Interviewer: The target is an SseB protein N-terminal domain-containing protein from Betaproteobacteria: MMENEVFIPKNELEKKLLAAWEGSLSGDEFMHELMVSEVFMPIEDDEVMPGVQRSAHAQPLVLEAEDGVKVLAVFTSPDRAKPFLKDYPQYGGGLLTEFKWVLEKMGAGHGVALNPGCEVGFDMEPEMLSQLS

The starting binder is a nanobody, numbered sequentially along its chain: QVQLVESGGGLVQAGGTLKLSCAASGSLSSLVFMAWYRQAPGKQRELVASIRIIGIETYADSVKGRFTISKDNAENTLYLRMNSLKPEDTAVYYCKAVRFGGGSFQQYWGQGTQVTVSS

Where do they meet?

Designer: Around the target's helical W21 and G27, loop residue E119, and strand residues F122 and D123. The structures and binding effects described here all come from computation, not measurement.

Interviewer: The first trial changes the nanobody's CDR3, S to Q at position 104. What happens?

Designer: It is predicted to boost binding greatly and becomes the running best. Serine only grazes the target's G27, whereas glutamine rests against S26. Longer reach may help, but that contact hardly explains so large a gain.

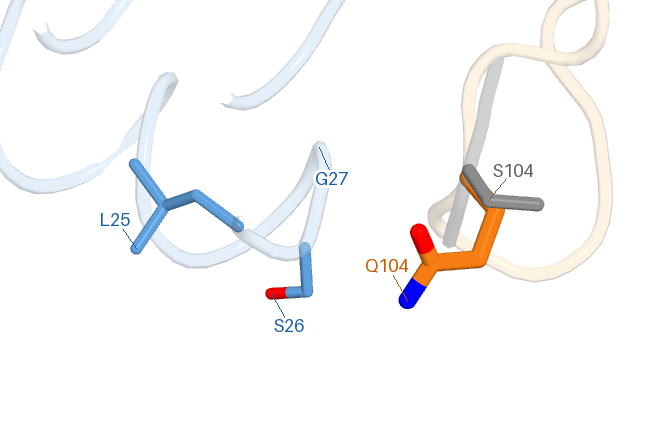
S to Q at position 104 near target L25, S26 and G27, with the old side chain gray, the new one orange and target residues blue. The close-ups each come from a single predicted structure, whose polar contacts are dashed; some don't hold up in repeat predictions, and the text doesn't count them.

Interviewer: And I to R at position 56, in CDR2?

Designer: That is inferior to the running best by the score. Both side chains contact the target's L63, so the contacts don't explain it; a charge may simply sit poorly beside leucine.

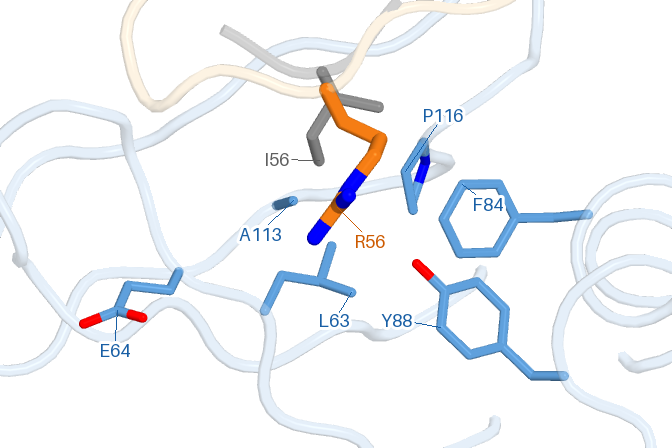
I to R at position 56, near target L63 and F84.

Interviewer: What about I to W at position 53 with I to V at position 56?

Designer: The pair is predicted to be damaging. Tryptophan keeps the backbone hydrogen bond to the target's D123 and spreads onto A65, V71 and E125. Valine trades the target's L63 for F84 and P116. Broader contact brings no benefit, though either mutation could be responsible.

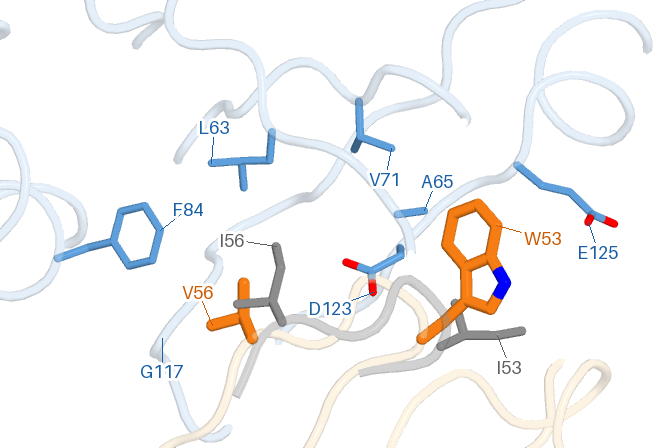
I to W at position 53 and I to V at position 56, near target L63, F84 and D123.

Interviewer: Next is I to Q at position 53 with G to A at position 55.

Designer: These are predicted to be tolerated, leaving the running best unchanged. Glutamine gives up the target's D123 for E125, while alanine's methyl settles against E66, which glycine scarcely reaches. The effects may be small or may cancel.

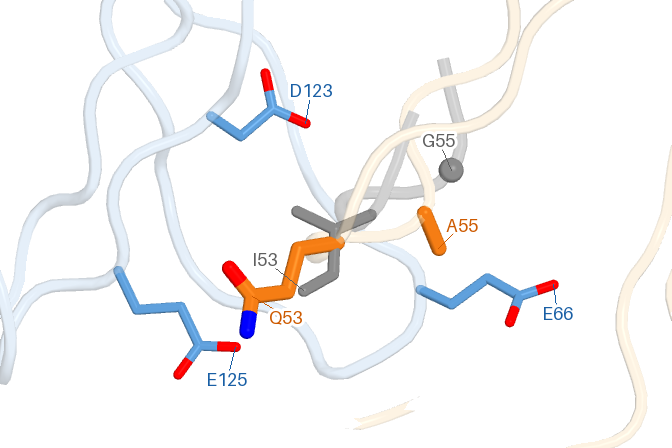
I to Q at position 53 and G to A at position 55, near target E66, D123 and E125.

Interviewer: How about V to Q at position 32, in CDR1, with Q to H at position 107, in CDR3?

Designer: This design is more likely to bind, by the model, and both mutations carry forward. Q32 retains valine's contact with the target's F122 and adds packing and a hydrogen bond to D123's backbone. H107 still hydrogen-bonds to the backbone of the target's W21 and now also lies against that residue. The nanobody's K96 gains a salt bridge to E119 too. Either mutation could supply the benefit.

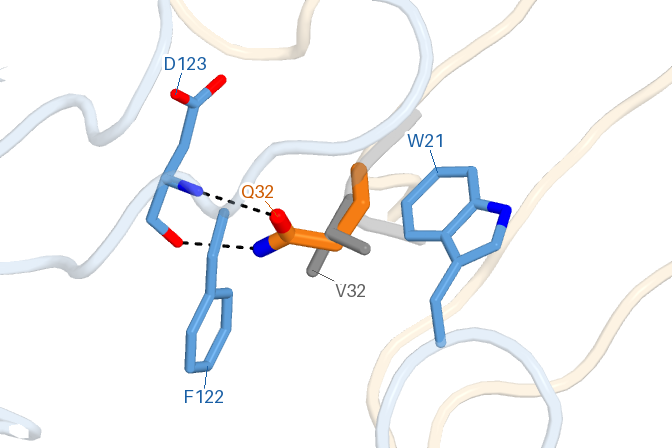
V to Q at position 32, near target W21, F122 and D123.

Interviewer: Then I to T at position 56?

Designer: The score is about level, so isoleucine stays. In the running best it touches the target's L63 and F84; threonine keeps only F84. A small polar side chain seems acceptable here.

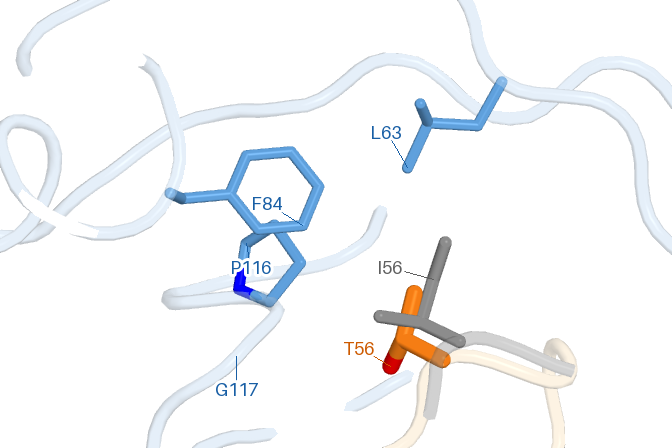
I to T at position 56, near target L63 and F84.

Interviewer: What of R to K at position 52 with F to I at position 100?

Designer: Together they are predicted to diminish binding sharply. Arginine hydrogen-bonds to the target's backbone at L114, N115 and C118 and forms a salt bridge with D123. Lysine, lacking that branched set of donors, keeps only the C118 bond and some D123 packing. In CDR3, isoleucine holds the target's F122 but loses G27 and M128. Both losses plausibly matter.

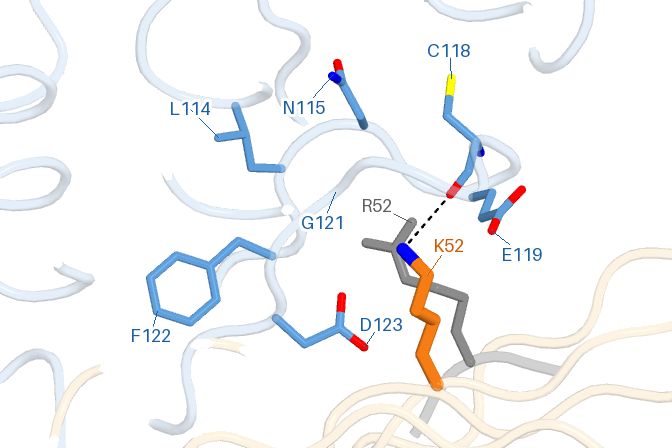
R to K at position 52, near target L114, N115, C118 and D123.

Interviewer: Now G to R at position 103 with F to L at position 105.

Designer: By the model, that is far less likely to bind. Arginine adds nothing to glycine's backbone hydrogen bond with the target's G27. Leucine touches the target's W21 and F122 but misses A20, which phenylalanine reaches. Poorer filling of this hydrophobic patch is one possible cause.

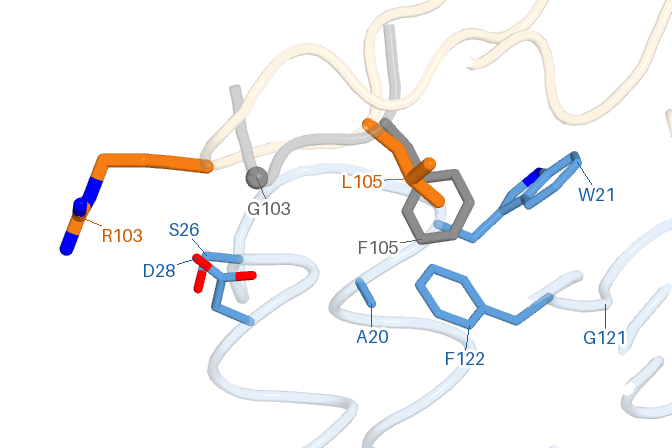
G to R at position 103 and F to L at position 105, near target A20, W21, D28 and F122.

Interviewer: And G to D at position 103 with H back to Q at position 107?

Designer: The combination is predicted to be tolerated, but isn't kept. Aspartate adds hydrogen bonds to the target's backbone at G27 and D28, yet brings its negative charge close to D28's. Glutamine loses histidine's packing against the target's W21. Gains and costs may balance.

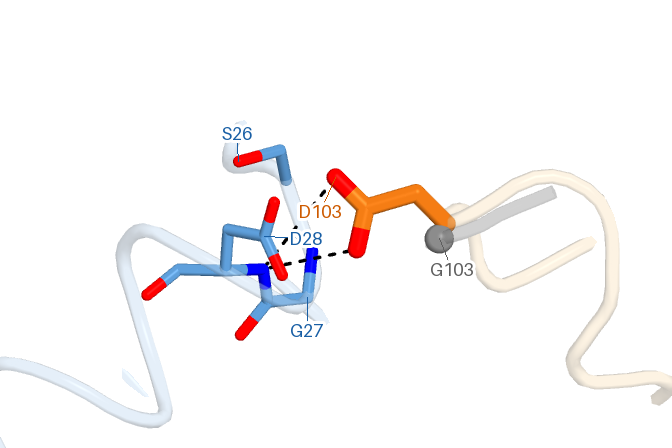
G to D at position 103, near target S26, G27 and D28.

Interviewer: What follows from F to L at position 33 with K to Y at position 96?

Designer: Predicted binding is essentially unchanged, and the running best stands. Leucine keeps the target's E119 but loses W21, and tyrosine replaces the E119 salt bridge with only glancing contacts. Neither lost interaction looks essential, though a new backbone bond from the nanobody's G103 to the target's D28 may compensate.

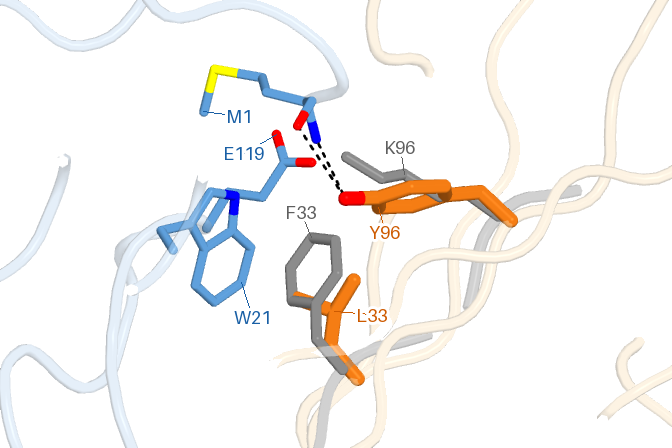
F to L at position 33 and K to Y at position 96, near target W21 and E119.

Interviewer: Take R to Y at position 52 with G to A at position 55.

Designer: This is far inferior by the score. Tyrosine lies against the target's P116, F122 and D123, but swaps arginine's hydrogen bonds and salt bridge for one bond to G117's backbone. Alanine makes no lasting contact, and the nanobody's Q32 loses its contacts. Since A55 appeared in a tolerated pair, losing arginine is the likelier cause.

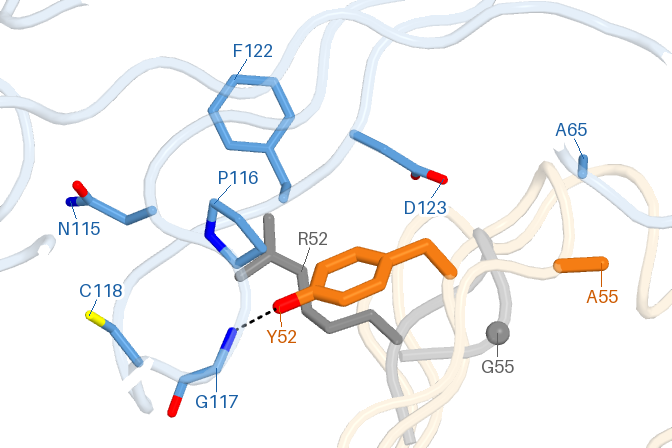
R to Y at position 52 and G to A at position 55, near target P116, G117, F122 and D123.

Interviewer: How does I to L at position 54 with G to K at position 103 fare?

Designer: It is predicted to diminish binding. Leucine keeps the target's V71 but exchanges D123 for A65. Lysine gains a salt bridge with the target's D28, so charge pairing there isn't enough to carry this pair.

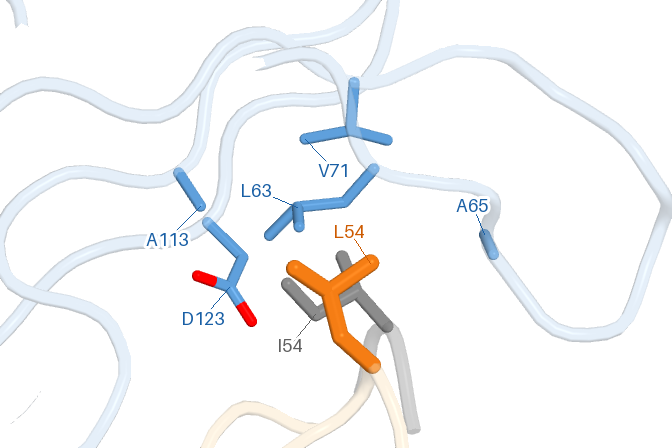
I to L at position 54, near target A65, V71 and D123.

Interviewer: And Q to I at position 104 with F to Y at position 105?

Designer: The prediction is that they are severely damaging. Isoleucine only brushes the target's S26, where glutamine rested. Tyrosine preserves phenylalanine's contacts and adds a hydrogen bond to the backbone of the target's G121, while the nanobody's F100 loses M128. Burying a hydroxyl might be costly, but the mutations can't be separated.

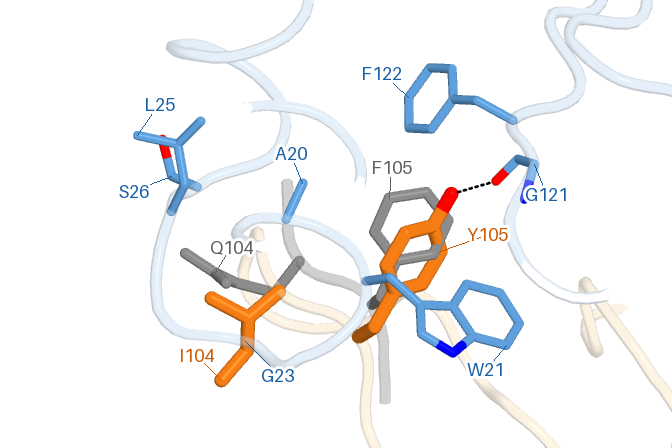
Q to I at position 104 and F to Y at position 105, near target A20, W21, S26 and G121.

Interviewer: What about I to V at position 54 with Q to P at position 104?

Designer: The model makes this less likely to bind. Valine keeps the target's V71 and D123 and adds A65. Proline shifts from the target's S26 to G23, and the nanobody's K96 loses its salt bridge. Proline's rigid backbone could be reshaping CDR3, though valine may contribute.

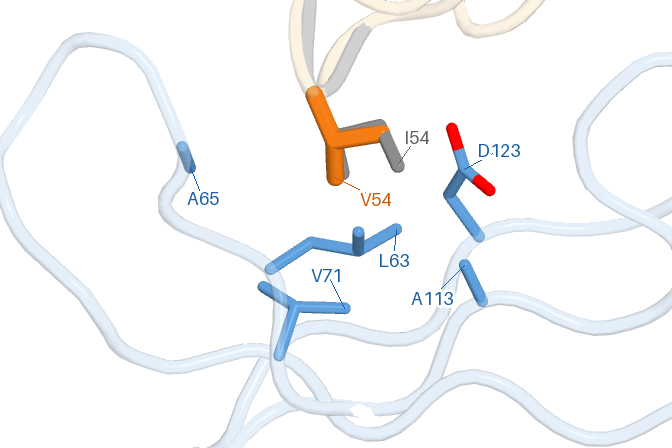
I to V at position 54, near target A65, V71 and D123.

Interviewer: Then I to L at position 53 with G to N at position 103?

Designer: That is predicted to be advantageous and becomes the running best. Leucine reproduces isoleucine's contacts with the target's D123, where the nanobody's I54 gains a backbone hydrogen bond. Asparagine adds bonds to the target's backbone at G27 and D28, as aspartate did, and bonds to D28's side chain without repelling it. That suggests asparagine helps, although no trial isolates it. The nanobody's Q104 no longer rests on S26.

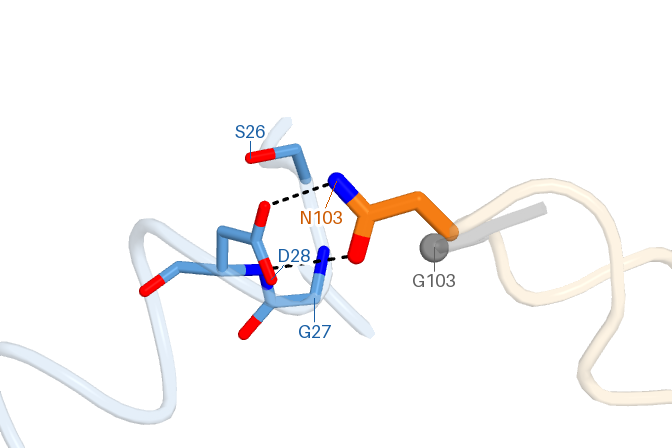
G to N at position 103, near target S26, G27 and D28.

Interviewer: Which design is best overall?

Designer: This one, far superior to the start by the score, with a confidently predicted interface. It carries Q32, L53, N103, Q104 and H107: QVQLVESGGGLVQAGGTLKLSCAASGSLSSLQFMAWYRQAPGKQRELVASIRLIGIETYADSVKGRFTISKDNAENTLYLRMNSLKPEDTAVYYCKAVRFGGNQFQHYWGQGTQVTVSS

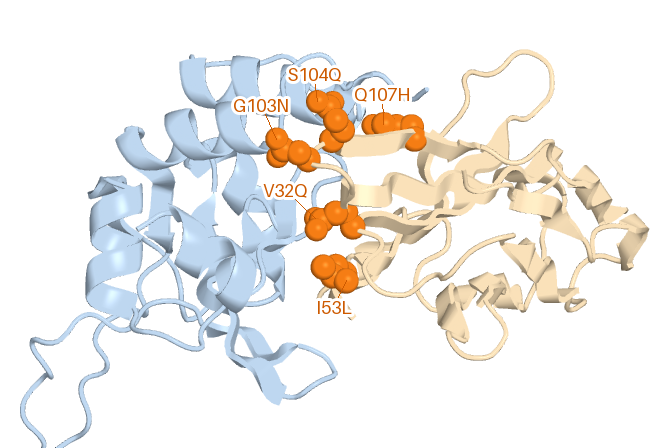
The final complex, with the target pale blue, the nanobody pale orange and side chains that differ from the start as orange spheres.

Interviewer: So what does this target want from a binder?

Designer: The predictions favor arginine at position 52, bridging the target's D123 and the backbone from L114 to C118. They favor phenylalanines at 100 and 105 around the target's F122, and isoleucine at 54 against V71. Neutral hydrogen-bonding side chains suit the surrounding positions: glutamine at 32, asparagine at 103 and histidine at 107. Glutamine at 104 has the clearest individual support, although its contacts don't reveal why.

Positions 33, 55 and 96 appear more forgiving. The predictions argue against arginine at 56 and, less certainly because these mutations came in pairs, against replacing the nanobody's R52, I54, F100, Q104 or F105, or placing tryptophan at 53 or a positive charge at 103.